# Side-chain replacements in a minibinder against a DUF3558 protein

The target is a DUF3558 domain-containing protein from Pseudonocardiaceae.

Target sequence: MITRILVPLAALSLLAGCSGSDQPPAASPAPPPPPASNDVKVATDPCSLLTDDEVSAHVGAKVSGAPDDLPTVGRGCRWEAPDGASYVSVILNTPAFPDVGTSAKRAVDVGAKKGSVLADDGRYCLIYVNGGTPWLQFGSQSADTGKPVDKTYECDRSMPLVRRVVANLKW

Starting binder sequence: DDDEEYKKELRRLYRYYKEYYYYYKVMLEQLEKKGGGGYDREYAMFMRRFLERLYRFIQILEELLREQ

Every structure and binding effect described here is predicted by computation rather than measured.

## Helix 1 and the target's strands and loops

Step 1. With the starting design as the parent, Arg11 to Tyr raises predicted affinity. In binder helix 1, the arginine forms a salt bridge with target Glu80 and rests on Gly84. Tyrosine gives up the bridge and covers both target Gly84 and Ala85, suggesting that a flat ring suits these small loop residues. This variant becomes the parent.

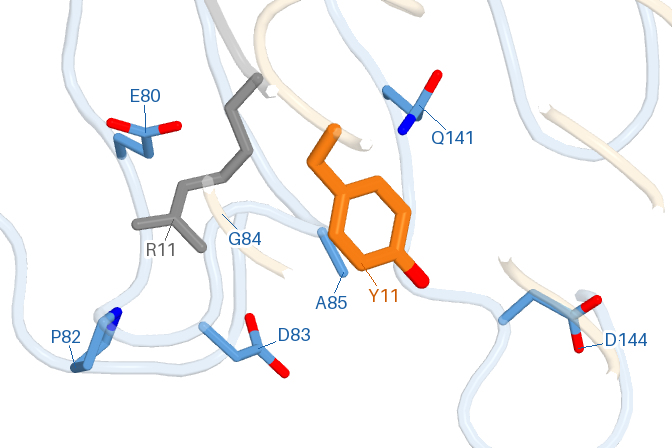
Arg11 to Tyr, with the old side chain gray, the new one orange, and target residues including Glu80, Gly84 and Ala85 blue. Dashes in these pictures mark polar contacts in a single prediction; the text counts only contacts that most of the models share.

Step 2. Next to the parent, the Tyr23 to Glu variant is predicted to bind far worse. The helix 1 tyrosine only grazes target Pro35 and Tyr128, yet the variant has no reliable placement. A carboxylate may be costly to bury in these largely nonpolar surroundings. Tyr23 stays.

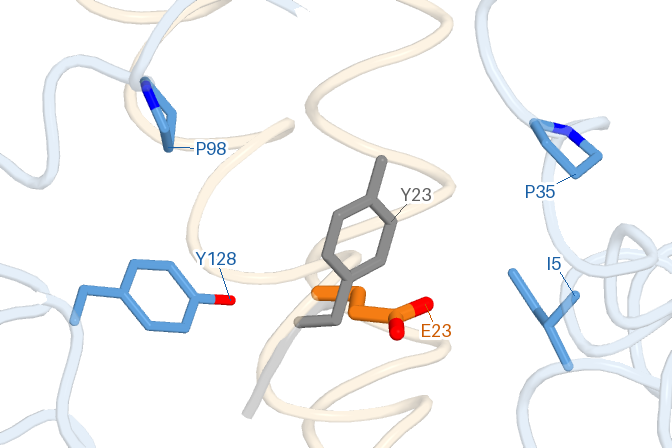
Tyr23 to Glu, with target Pro35, Pro98 and Tyr128.

Step 3. Arg15 to Lys is expected to impair binding. Both side chains reach from helix 1 to target Arg78 and Tyr87 and pair with Glu80, while sitting near Arg78's like charge. The binder shifts, its Glu19 gaining a salt bridge to target Arg78 and its Tyr16 leaving target Leu70. The unchanged contacts at position 15 do not explain the loss. The parent stands.

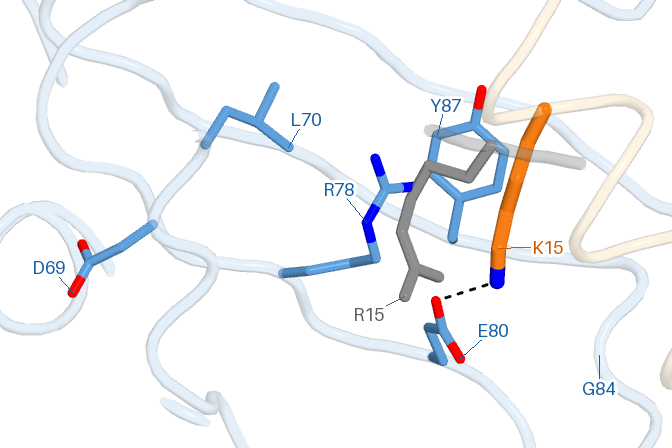
Arg15 to Lys, with target Arg78, Glu80 and Tyr87.

Step 4. The replacements are Tyr11 to Ile and Met27 to Trp, and the computed verdict is strongly destabilizing for binding. Isoleucine keeps target Gly84 but loses Ala85. Farther along helix 1, methionine brushes target Pro98, whereas tryptophan lies against Pro35. The binder moves, and its Tyr22 loses target Leu118. Either lost loop coverage or added bulk could be responsible, and neither replacement is kept.

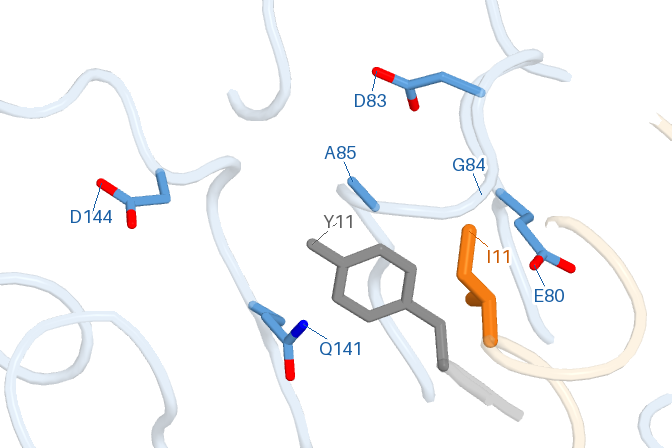
Tyr11 to Ile, with target Gly84 and Ala85.

## The middle of helix 1 and the face of helix 2

Step 5. Against the parent, Arg12 to Asn, Arg15 to Gln, Tyr17 to Glu and Arg53 to Leu together sharply lower predicted affinity. In the parent, Arg12 touches target Leu70 and Arg15 bridges to target Glu80, while binder Tyr17 and Arg53 make little or no contact. No dependable complex emerges for the variant. The swing toward negative charge may disagree with the target's acidic residues, but no single cause is isolated. The set is dropped.

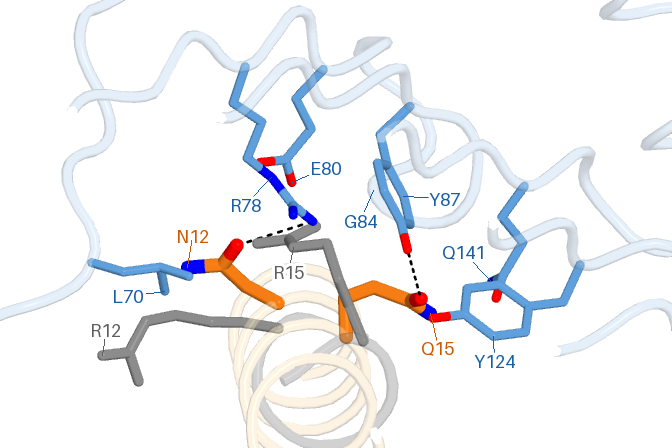
Arg15 to Gln and Arg12 to Asn, with target Leu70, Arg78, Glu80 and Tyr87.

Step 6. The Tyr22 to Asp variant is modelled to bind far worse than the parent. From the middle of helix 1, the ring lies across target Leu118, Ala119, Tyr124 and Leu126, a hydrophobic patch on the strands. With aspartate, the binder cannot be placed with confidence. A short, charged side chain presumably leaves the patch uncovered and is hard to strip of water. Tyr22 stays.

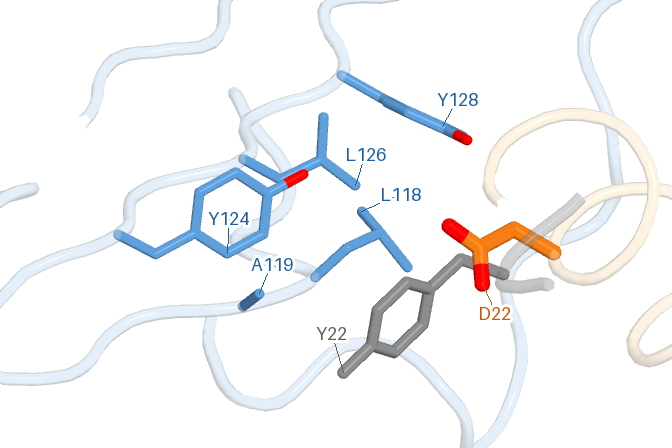
Tyr22 to Asp, with target Leu118, Ala119, Tyr124 and Leu126.

Step 7. Arg53 to Val is expected to make essentially no difference to binding. The helix 2 arginine only skims target Leu15 and Asp22, and valine makes no lasting contact, so the position appears peripheral. The parent is retained.

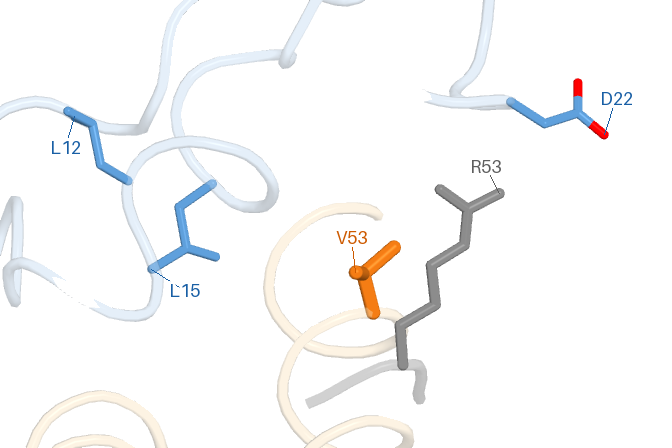
Arg53 to Val, with target Leu12, Leu15 and Asp22.

Step 8. For Tyr11 to Glu, Lys18 to Leu, Tyr20 to Ile and Lys33 to Arg, the computed verdict is destabilizing for binding. Glu11 loses target Ala85. Leu18 still touches target Tyr124 but cannot make lysine's hydrogen bond to Gln141, and position 20 has no steady partner either way. Arg33 trades a salt bridge with target Asp99 for hydrogen bonds to Ser103 and the Asp99 and Val100 backbone. As the binder shifts, its Glu29 loses hydrogen bonds to that same loop. The losses seem to outweigh the gains, and the set is discarded.

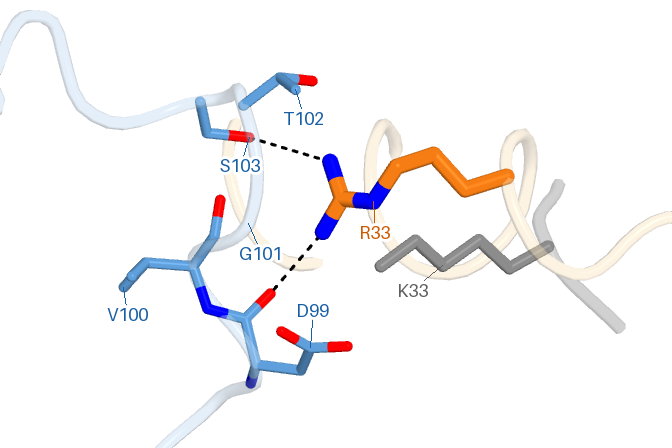
Lys33 to Arg, with the target loop from Asp99 to Ser103.

Step 9. With the parent as baseline, Val26 to Tyr plus Arg53 to His greatly lowers predicted affinity. Val26, on helix 1, nestles against target Pro98 and Val100, and the variant finds no convincing binding mode. Since binder position 53 tolerates valine, crowding by the large ring at 26 is the likelier cause, although histidine is not tested alone. The parent stands.

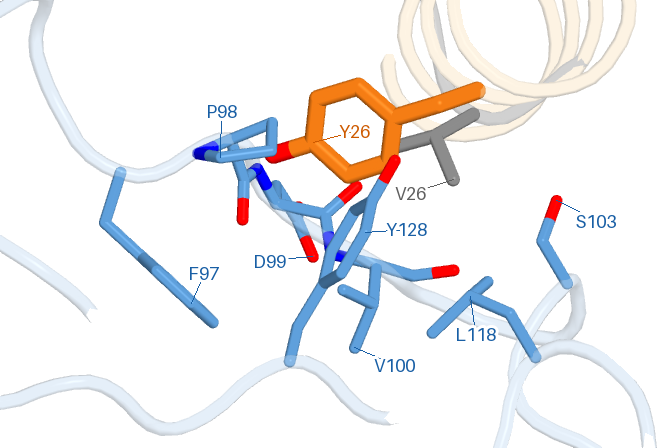
Val26 to Tyr, with the variant laid onto the parent's pose, beside target Pro98, Val100 and Leu118.

Step 10. The Tyr43 to Leu variant is predicted to bind about as well as the parent. The helix 2 tyrosine lies on target Pro29 and Pro32, while leucine finds no steady partner. The binder shifts, and its Met47 also leaves target Pro32. Aromatic rings often stack well on proline, but these contacts appear dispensable. Leucine is not carried forward.

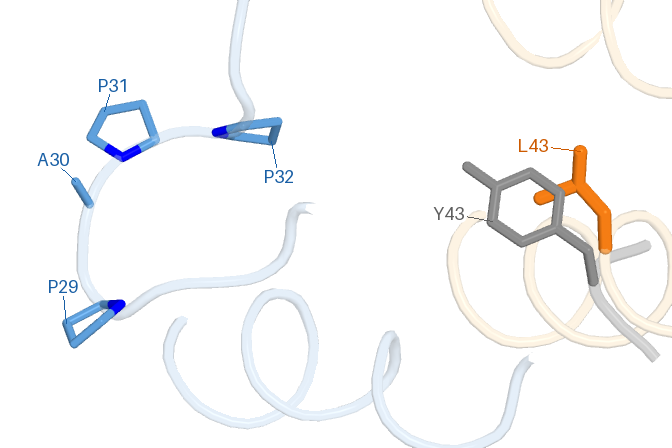
Tyr43 to Leu, with target Pro29, Ala30, Pro31 and Pro32.

## Contacts along the target's loops

Step 11. Lys8 to Glu with Tyr23 to Phe is expected to impair binding severely. Lys8, early in helix 1, hydrogen-bonds to the backbone of target Pro82 and touches Asp83. Glutamate hardly reaches that proline and may be repelled by the aspartate. Phe23 gains fuller contact, with target Pro35, Thr72 and Trp135, so added packing does not guarantee a better prediction. The two effects cannot be separated, and both replacements are dropped.

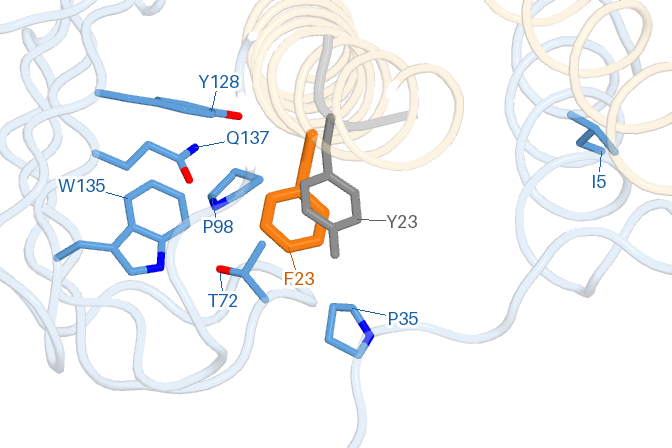
Tyr23 to Phe, with target Pro35, Thr72 and Trp135.

Step 12. The replacements are Arg15 to Met and Tyr17 to Met, and the computed verdict is neutral for binding. Met15 loses both the attraction to target Glu80 and the repulsion from Arg78, settling against Tyr87, Tyr124 and Gln141. Met17 reaches target Ala11, where tyrosine has no steady contact. In the shifted complex, binder Arg12 takes over the bridge to target Glu80, which may help balance the exchange. The parent is unchanged.

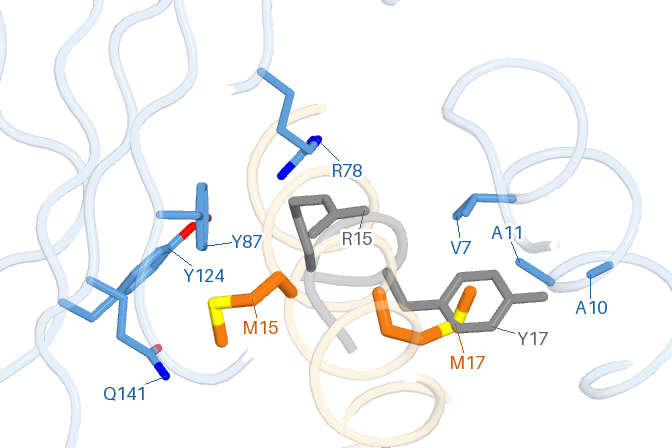
Arg15 to Met and Tyr17 to Met, with target Ala11, Tyr87, Tyr124 and Gln141.

Step 13. Relative to the parent, Lys18 to Asn with Tyr43 to Phe sharply lowers predicted affinity. Asn18 stays on target Tyr124 but loses the hydrogen bond to Gln141, and Phe43 keeps only a glancing contact with target Pro32. The binder moves, breaking the bond from its Gln30 to the target Asp99 backbone. Because position 43 tolerates leucine, suspicion falls on the loss of Lys18, in keeping with step 8. Neither replacement is kept.

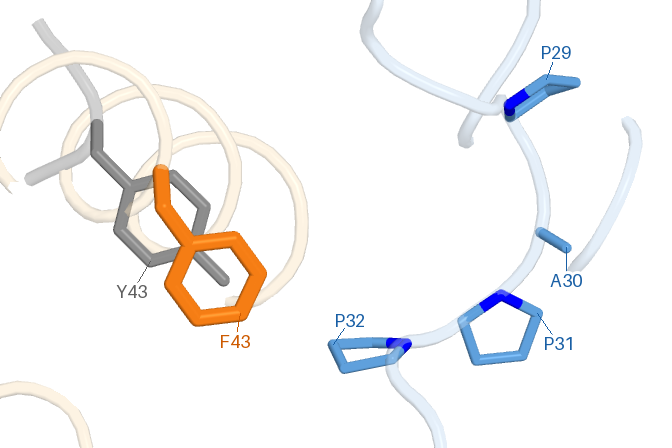
Tyr43 to Phe, with target Pro29 through Pro32.

Step 14. Next to the parent, the variant with Glu29 to Gln and Phe50 to His is predicted to bind better. Glu29, late in helix 1, hydrogen-bonds to target Thr102 and Ser103, whereas glutamine simply rests on Gly101 in a shifted pose. Position 50, on helix 2, has no steady contact before or after. These contacts do not explain the gain, and neither replacement can be credited alone. Both enter the new parent.

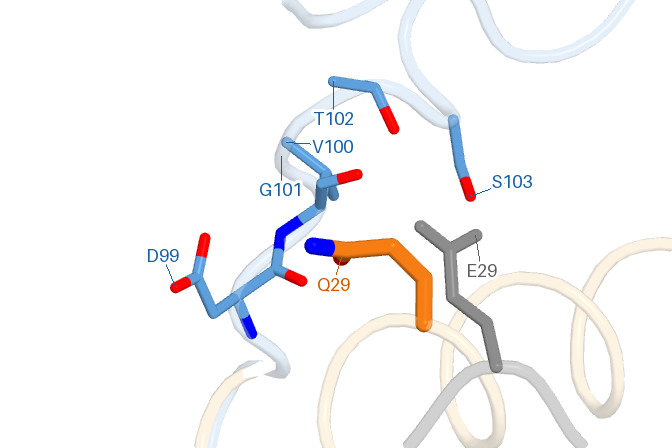
Glu29 to Gln, with target Gly101, Thr102 and Ser103.

Step 15. Met27 to Tyr is expected to impair binding. A faint contact with target Pro98 gives way to packing against Pro35, as with tryptophan in step 4. Both results suggest that a bulky, rigid ring fits here less well than flexible methionine, though the contacts show no clear penalty. Met27 stays.

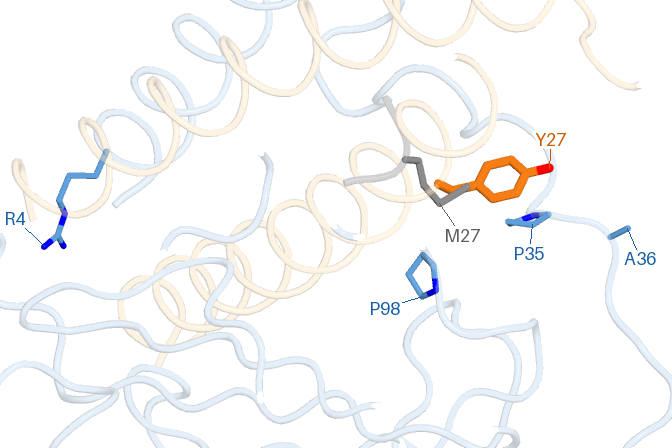
Met27 to Tyr, with target Pro35 and Pro98.

## Helix 1 beside target Leu70, Trp135 and Ser103

Step 16. For Tyr20 to Phe, Tyr23 to Phe, Gln29 to Glu and Phe57 to Ile, the computed verdict is destabilizing for binding. Position 20 loses target Pro71, position 23 moves from target Trp135 to Pro35, and position 57, on helix 2, loses target Leu15. Glu29 restores hydrogen bonds to target Thr102 and Ser103, but the binder shifts and its Arg15 parts from target Glu80. The regained bonds apparently fail to cover these losses, and the parent stands.

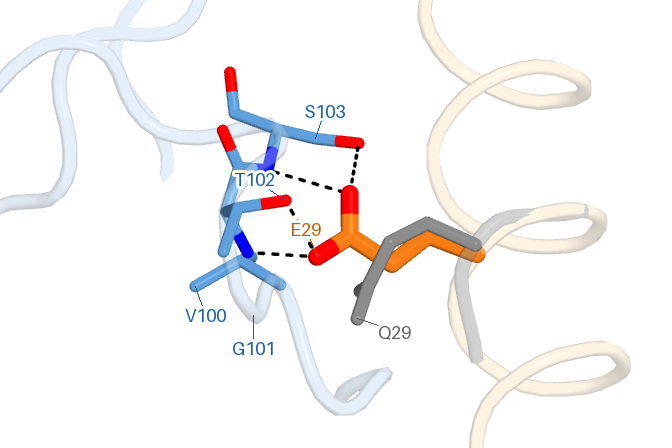
Gln29 to Glu, with the old binder laid onto the new pose, beside target Gly101, Thr102 and Ser103.

Step 17. Tyr16 to Arg keeps predicted affinity near the parent's baseline. Tyrosine lies on target Leu70 and Pro71, while arginine keeps Leu70 and forms a salt bridge with Asp68. As the pose adjusts, binder Arg15 switches from target Glu80 to Asp68. This looks like an even trade of packing for charge pairing, and it is not adopted.

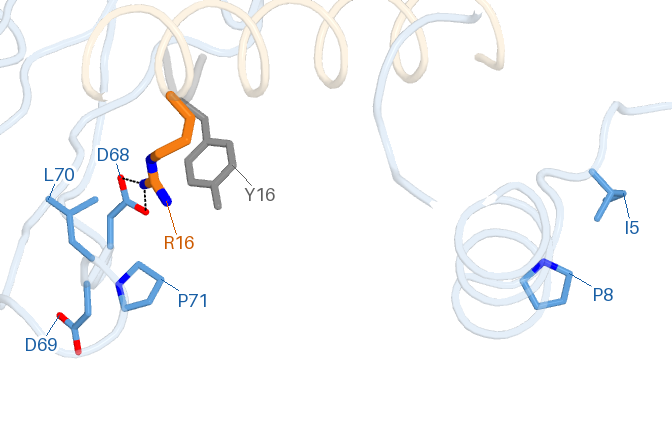
Tyr16 to Arg, with target Asp68, Leu70 and Pro71.

Step 18. The variant combining Tyr16 to Arg, Tyr23 to Leu, Gln29 to Asp and Lys33 to Arg is predicted to bind better than the parent. Arg16 again pairs with target Asp68 and touches Leu70, now also reaching Leu15 and the Asp69 backbone. Leu23 keeps target Trp135, adds Val73 and makes a backbone hydrogen bond to Tyr128. Asp29 exchanges contact with target Gly101 for a hydrogen bond to Ser103. Arg33 keeps the bridge to target Asp99 and also bonds to its backbone.

The binder shifts, bringing its Arg15 to target Asp68 and its Tyr20 onto target Leu70. Arg16 alone is neutral, so the gain seems to need at least one companion, perhaps through closer nonpolar fit or added loop bonds. All four replacements are kept.

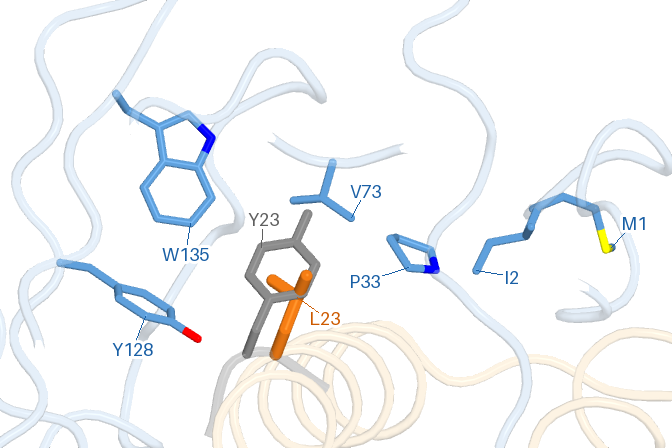
Tyr23 to Leu, with target Val73, Tyr128 and Trp135.

## The whole interface

The step 18 variant is the best design overall, with a confidently modelled interface and far better predicted binding than the start. It carries Tyr11, Arg16, Leu23, Asp29, Arg33 and His50.

Final binder sequence: DDDEEYKKELYRLYRRYKEYYYLYKVMLDQLERKGGGGYDREYAMFMRRHLERLYRFIQILEELLREQ

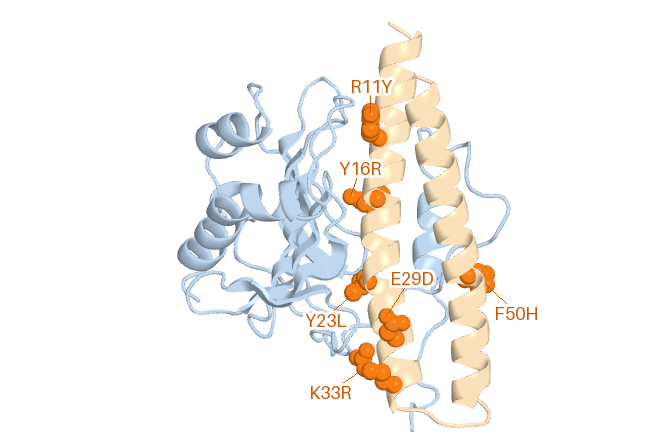
The whole final complex, with the target pale blue, the binder pale orange and side chains that differ from the start as orange spheres.

The predictions favor an interface carried by helix 1, with a nonpolar center. Single replacements give the clearest support to binder Tyr22 on the hydrophobic patch around target Tyr124 and Leu126, and to binder Tyr11 over target Gly84 and Ala85. Combined replacements suggest a compact valine at 26 and a leucine at 23, the latter facing target Val73 and Trp135.

Around this center, the favored design places polar side chains: arginines at 15 and 16 beside target Asp68, Lys18 bonded to target Gln141, Lys8 bonded to the target Pro82 backbone, and Asp29, Gln30 and Arg33 along the target loop from Asp99 to Ser103. Most of that evidence comes from grouped changes. Helix 2 appears more forgiving, at least at 43 and 53.

The predictions disfavor acidic residues at binder positions 22 and 23, large rings at 27 and lysine at 15. With less certainty, they also disfavor a large ring at 26, glutamate at 8 and the loss of Lys18.